Reading a nanobody interface one mutation at a time

A lone tyrosine supplies the only aromatic ring in a mostly helical site on 65-kDa microtubule-associated protein 5, from flowering plants. That protein is our target, and the binder is a 126-residue nanobody.

The target sequence, possibly a single domain, is: MKELVFKRQNELEEIYRGVHMDVNSDAARQLLINLIESGDVDLSNLLSSMDDEITKAKQEALSRKDILDKVEKWKHASEEEKWLDDYEKVNLI

The starting binder is: EVQLLESGGGLVQAGDSLRLSCAASGRVSSNYIFGWFRQAPGKEREFVAAIVWIAGRTYYADSVKGRFTISRDNAKNTVYLQMNSLKPEDTAIYYCAAVEATDTSGLRLPNFYDYWGQGTQVTVSS

The predicted pose of the binder on its target:
């Protein structure tokens, strides 16, 4: 079950990375380690809570993707002769 | 950076219940610990309850254990304090606090927390 907790944390971090959210992954991992090692946490409840957080993060990522798509559409309409070629994107908002 | 807004305070009689809410702005839920503190006139801020957001693990001051329940709603980014069997000595300004944390050892101390709401008054008349 401890391994499943860190699999959830990996998934959260991948979601956050995909939308360029600035999160302190080291602090979050340290908190999880301390909670598990203290023995004060029900691992089944922790996993359920992390699944809820993943669901919320996915919904937030979809909302950010919609905004980024609209910005890209406006950018495209403003620059008829230019490409979105050399610029490594997704540092937007 | 997070902003906290408390609500739900008021004037009630001994034995009554109230529920306080603390709405957090923005994205704050990953490794945050939320706490409720209270301050009566002439006293220092006193720990009431805390919750570790990701785990739902709760902590209480002895004076409120069994009467107060801290909880959270993940979808609303909101922390609650359900206060039952209120006593006149529960009269205080109640503050919501938050911090990004790596452990829980200091969560009962006000200086553990970086972000604070403006407070909501709870008055319990006898």

Every structure and binding outcome here is computed, and none is measured. Numbering runs sequentially along each chain and follows no antibody scheme. Each step makes one mutation in the parent sequence, meaning the best binder so far, so mutated positions always belong to the binder.

We begin in CDR1, the first binding loop, with S to R at position 30, where serine makes no lasting contact. Against the parent sequence, the variant loses on predicted affinity. Arginine hydrogen-bonds to target Q9, touches Y16 and forms a salt bridge with E53, but binder R27 and I54 lose contacts. The long side chain may cost its neighbours more than it gains.

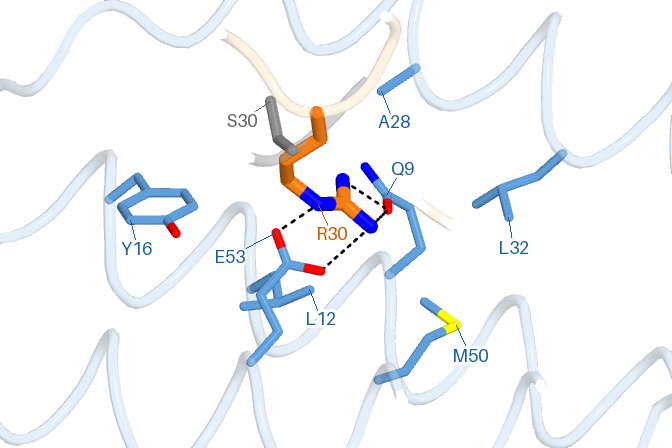
S to R at position 30 near target Q9, Y16 and E53, with the old side chain gray, the new one orange and target residues blue. Only one of the repeated predictions is pictured each time, with dashes for its possible hydrogen bonds; a bond that most other predictions lack is treated as absent in the text.

The next step replaces the same unengaged serine, with S to I at position 30. This is predicted to make the binder hold the target better, and it is carried forward. Isoleucine rests against target A28, L32 and E53, and binder I54 gains a backbone hydrogen bond to target S49, although CDR3 sheds some contacts. A compact hydrophobic group seems to suit this largely nonpolar patch.

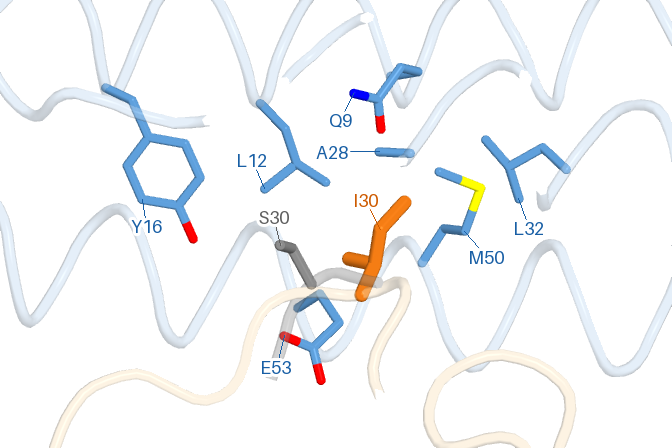
S to I at position 30, with target A28, L32 and E53.

In CDR2, I to V at position 54 shortens a side chain lying against target L46, S49, M50 and E53. Should the binder carry it, affinity is expected to hold steady, so the parent sequence stands. Valine keeps only the L46 contact and the backbone bond to S49, suggesting that the extra reach matters little.

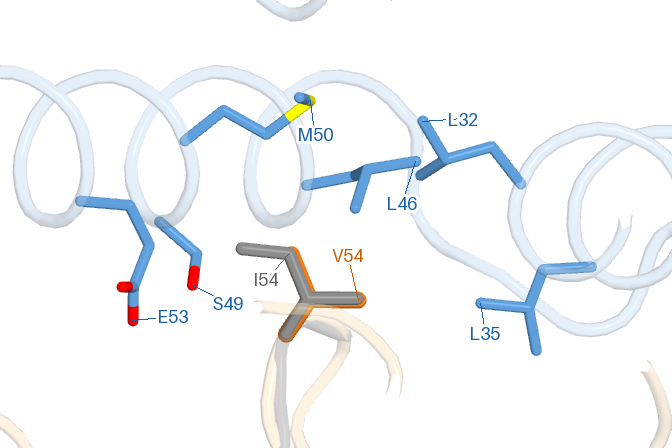
I to V at position 54, with target L46, S49, M50 and E53.

In CDR3, T to S at position 102 alters a residue that touches target A27 and Q30 and bonds through its backbone to N34. The variant ties on predicted affinity. Serine keeps these contacts and adds a backbone bond to target L31, so threonine's methyl group looks dispensable.

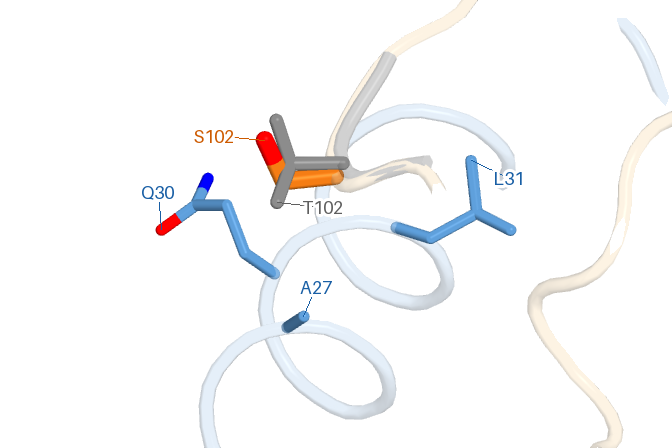
T to S at position 102, with target A27, Q30 and L31.

V to I at position 52 enlarges a CDR2 residue resting on target L35. The modelled binder binds no differently. Isoleucine meets the same leucine, and its added carbon apparently finds nothing new.

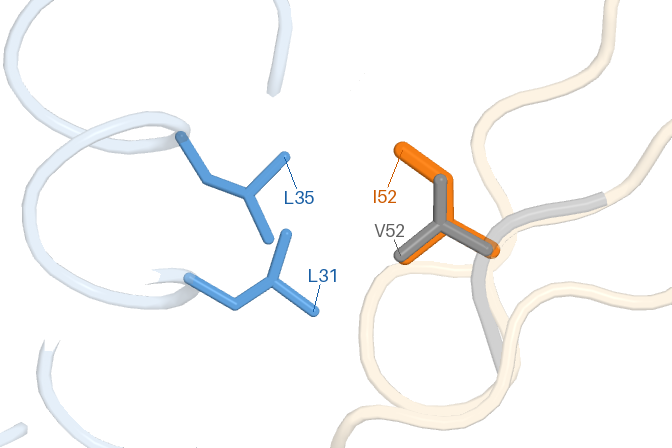
V to I at position 52, with target L31 and L35.

R to W at position 27 replaces a CDR1 arginine that touches target M21 and forms a salt bridge with E60. With this mutation, predicted affinity rises, and tryptophan joins the parent sequence. Its ring spreads over target Y16, M21, K56, A57 and E60. Lysine and glutamate have nonpolar stems, and burying these beside the tyrosine probably outweighs losing the salt bridge and the hydrogen bonds from binder W53 and R72.

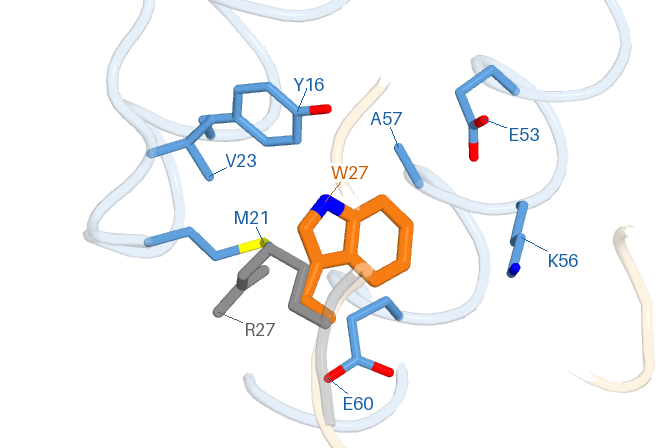
R to W at position 27, with target Y16, M21, K56, A57 and E60.

I to T at position 30 changes the residue nestled against target A28, L32 and E53. Against the parent sequence, the variant loses on computed affinity. Threonine retains only E53. It is branched like isoleucine but smaller and polar, which supports the idea that this patch rewards hydrophobic cover.

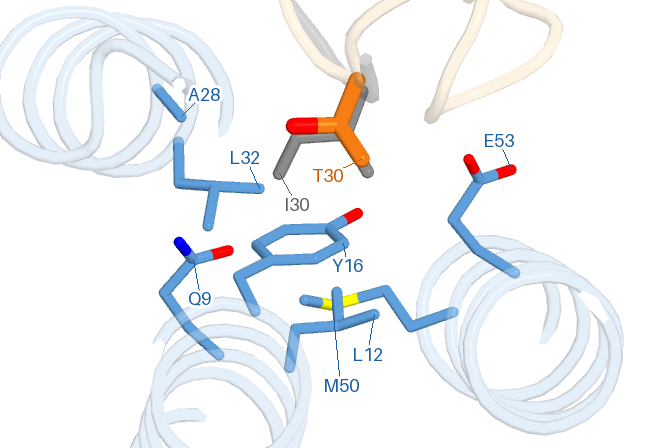
I to T at position 30, with target A28, L32 and E53.

In CDR2, A to V at position 55 enlarges an alanine that touches target V41. Predicted binding is no different. Valine reaches target L35 and L46 as well as V41, a reminder that added contact need not bring added benefit.

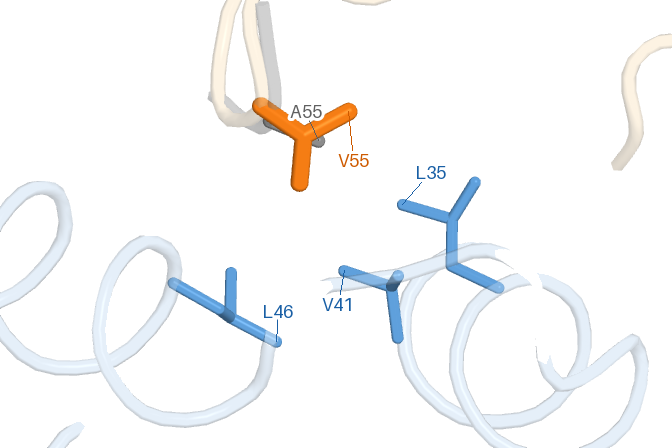
A to V at position 55, with target L35, V41 and L46.

A to G at position 55 removes that alanine's methyl group from beside target V41. Should the binder carry it, affinity is expected to rise, and the mutation is kept. The glycine backbone takes over from binder I54 in bonding to target S49. Binder W53 gains a hydrogen bond to target E53, and binder R57 and Y59 gain bonds to target D40. Since valine is tolerated, crowding is an unlikely explanation, and glycine's flexible backbone may instead let the loop settle better.

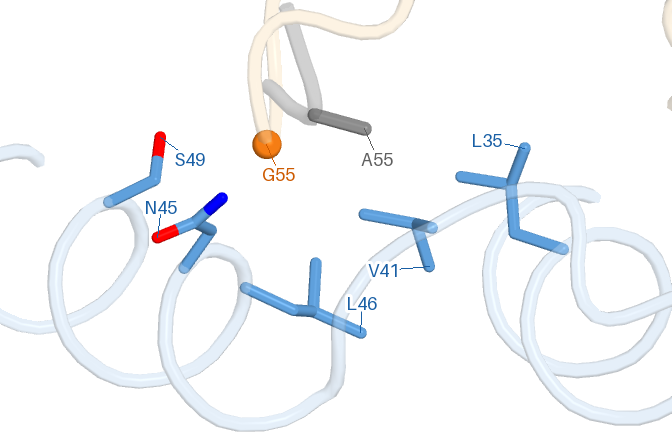
A to G at position 55, with target V41, L46 and S49.

D to A at position 103 removes a CDR3 charge that only grazes target L31 and N34. The variant ties with the parent sequence on predicted affinity. Alanine stays just as peripheral, and binder T102 loses its bond to target N34 at no evident cost.

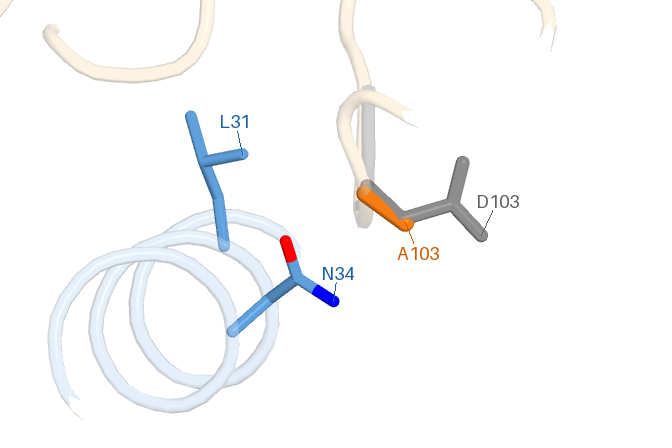
D to A at position 103, with target L31 and N34.

N to L at position 31 replaces a CDR1 amide lying against target A28 and L31. The binder is predicted to bind worse. Leucine keeps both partners and adds target A27, so the contacts do not explain the result.

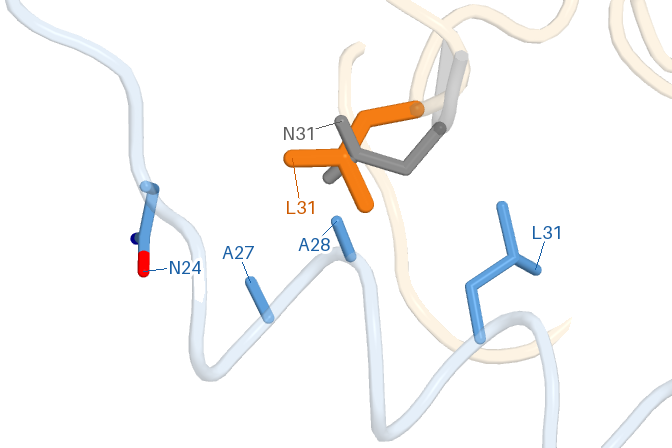
N to L at position 31, with target A27, A28 and L31.

I to M at position 30 lengthens the side chain facing target A28, L32 and E53. With methionine there, computed affinity falls. It keeps those partners and extends to target Q9 and M50. Hydrophobicity alone therefore seems insufficient: isoleucine may fit more snugly, and it has less flexibility to give up on binding.

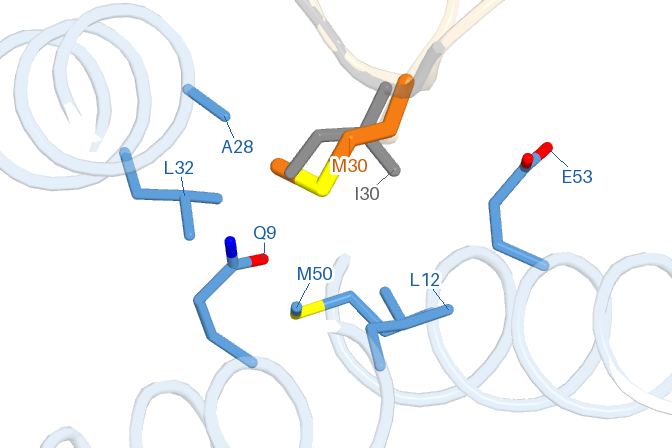
I to M at position 30, with target Q9, A28, L32, M50 and E53.

T to V at position 102 swaps a hydroxyl for a methyl in the residue touching target A27 and Q30. The variant ties on modelled affinity. Valine preserves those contacts and the backbone bond to target N34, so the hydroxyl appears optional too.

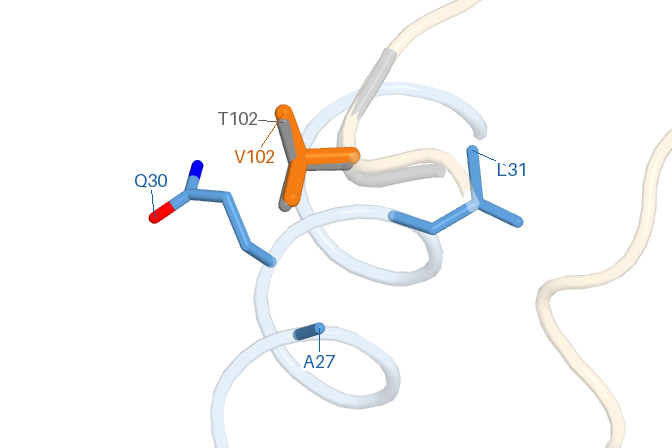
T to V at position 102, with target A27, Q30 and L31.

R to M at position 57 changes a CDR2 arginine that leans on target D40 and hydrogen-bonds to its backbone. This makes predicted binding worse. Methionine touches target D40 and V41 but lacks that bond. Binder Y59 and T104 also lose their bonds to D40, and binder W27 slips off target K56. Arginine probably helps organize a polar network around the aspartate.

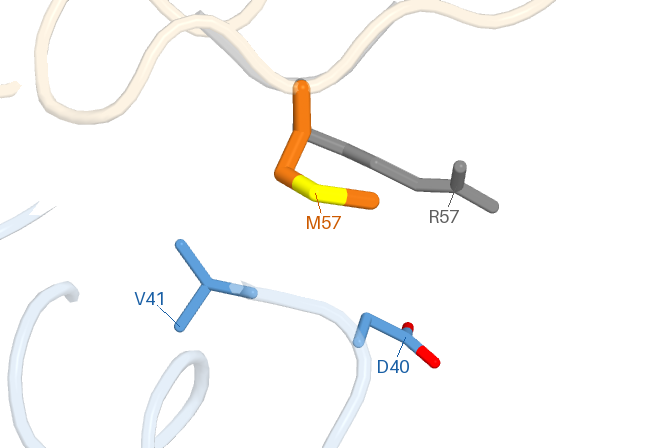
R to M at position 57, with target D40 and V41.

D to Y at position 103 puts a ring where aspartate skims target L31 and N34. Affinity is expected to hold steady. Tyrosine does settle against N34, but this edge position seems indifferent to size and charge.

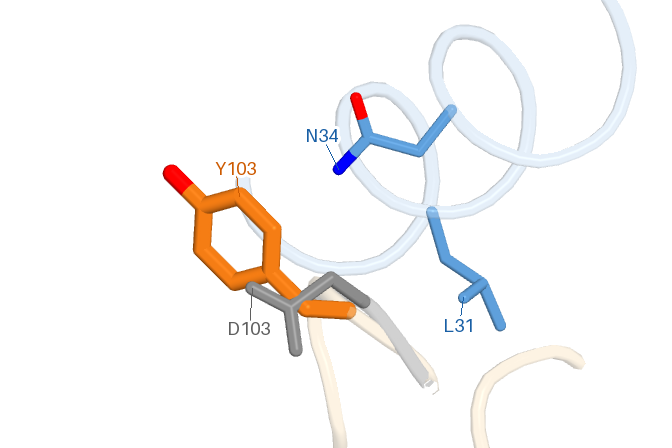
D to Y at position 103, with target L31 and N34.

A to G at position 101 trims a CDR3 alanine that scarcely reaches target A27 and L31. Against the parent sequence, the variant loses heavily on predicted affinity. Glycine makes equally little contact, but other residues shift: binder N31 leaves target L31 and binder T104 releases target D40, while binder I30 and I54 find new contacts. Direct contact cannot readily explain so large a loss, so alanine may be holding the loop in shape.

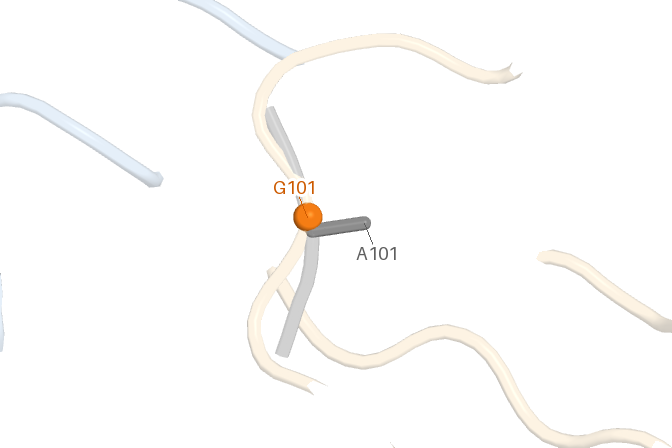
A to G at position 101, with no target residue close enough to be drawn.

N to Q at position 31 lengthens the amide that touches target A28 and L31. The binder is predicted to bind no differently. Glutamine lies against target A27 and A28 and bonds to the backbone of target N24. Set beside the leucine result, this hints at a preference for a polar side chain.

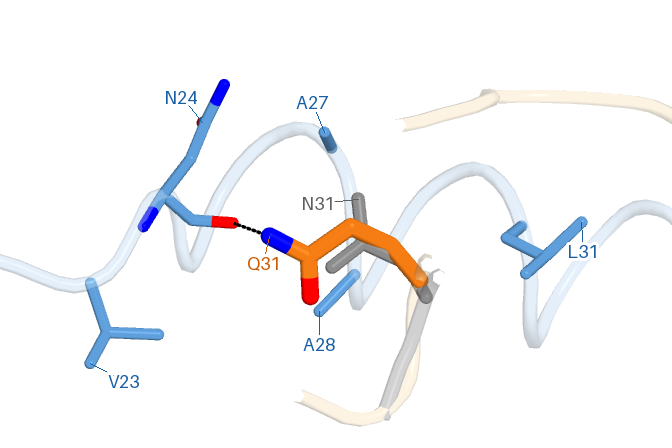
N to Q at position 31, with target N24, A27 and A28.

Y to S at position 59 shrinks a CDR2 residue that hydrogen-bonds to target D40. Computed affinity holds steady. Serine makes no lasting contact, but binder R57 trades its bond to the D40 backbone for a salt bridge, which may compensate.

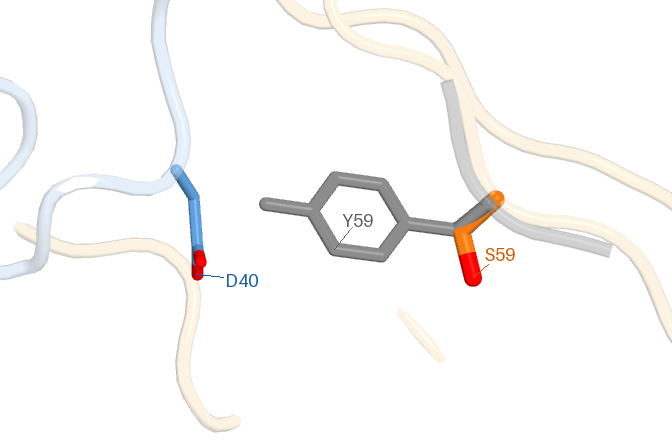
Y to S at position 59, with target D40.

S to A at position 29 removes a hydroxyl from a CDR1 residue that just brushes target V23. The variant ties on predicted affinity. Alanine is equally marginal, so there is probably little to gain or lose.

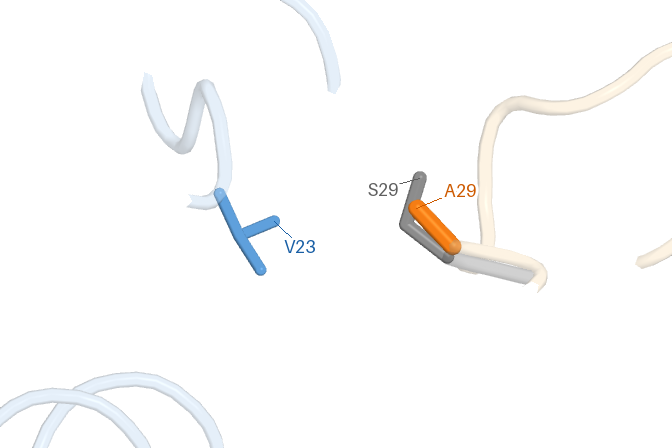
S to A at position 29, with target V23.

The best design carries S to I at position 30, R to W at position 27 and A to G at position 55. It is predicted to bind far better than the starting binder, and its interface is modelled with confidence.

Its sequence is: EVQLLESGGGLVQAGDSLRLSCAASGWVSINYIFGWFRQAPGKEREFVAAIVWIGGRTYYADSVKGRFTISRDNAKNTVYLQMNSLKPEDTAIYYCAAVEATDTSGLRLPNFYDYWGQGTQVTVSS

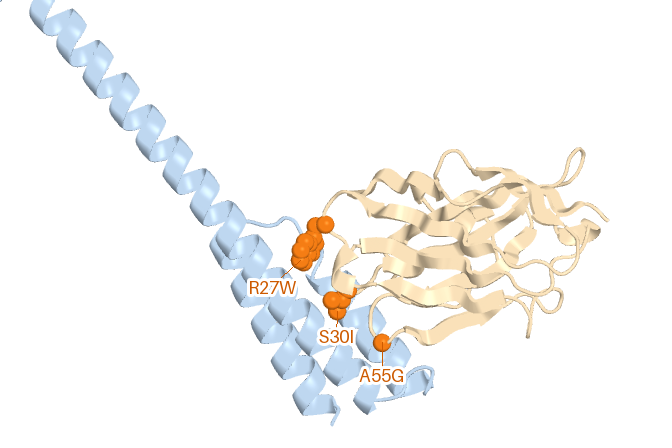
The whole final complex, with the target pale blue, the binder pale orange and the side chains that differ from the start as orange spheres.

For this target, the predictions favor two hydrophobic anchors in CDR1: a broad aromatic at position 27 over target Y16 and M21, and a compact, branched isoleucine at 30 against target A28 and L32. In CDR2 they favor glycine at 55 beside target S49 and arginine at 57 against target D40, while either valine or isoleucine serves at 52 and 54. Binder framework residues R72, N74 and N77 add hydrogen bonds to target S49 and K56, though no step tests them.

Binder positions 29, 59, 102 and 103 tolerate the substitutions tried. The predictions argue against a polar or long side chain at 30, leucine in place of an amide at 31, methionine at 57 and, above all, glycine in place of alanine at 101.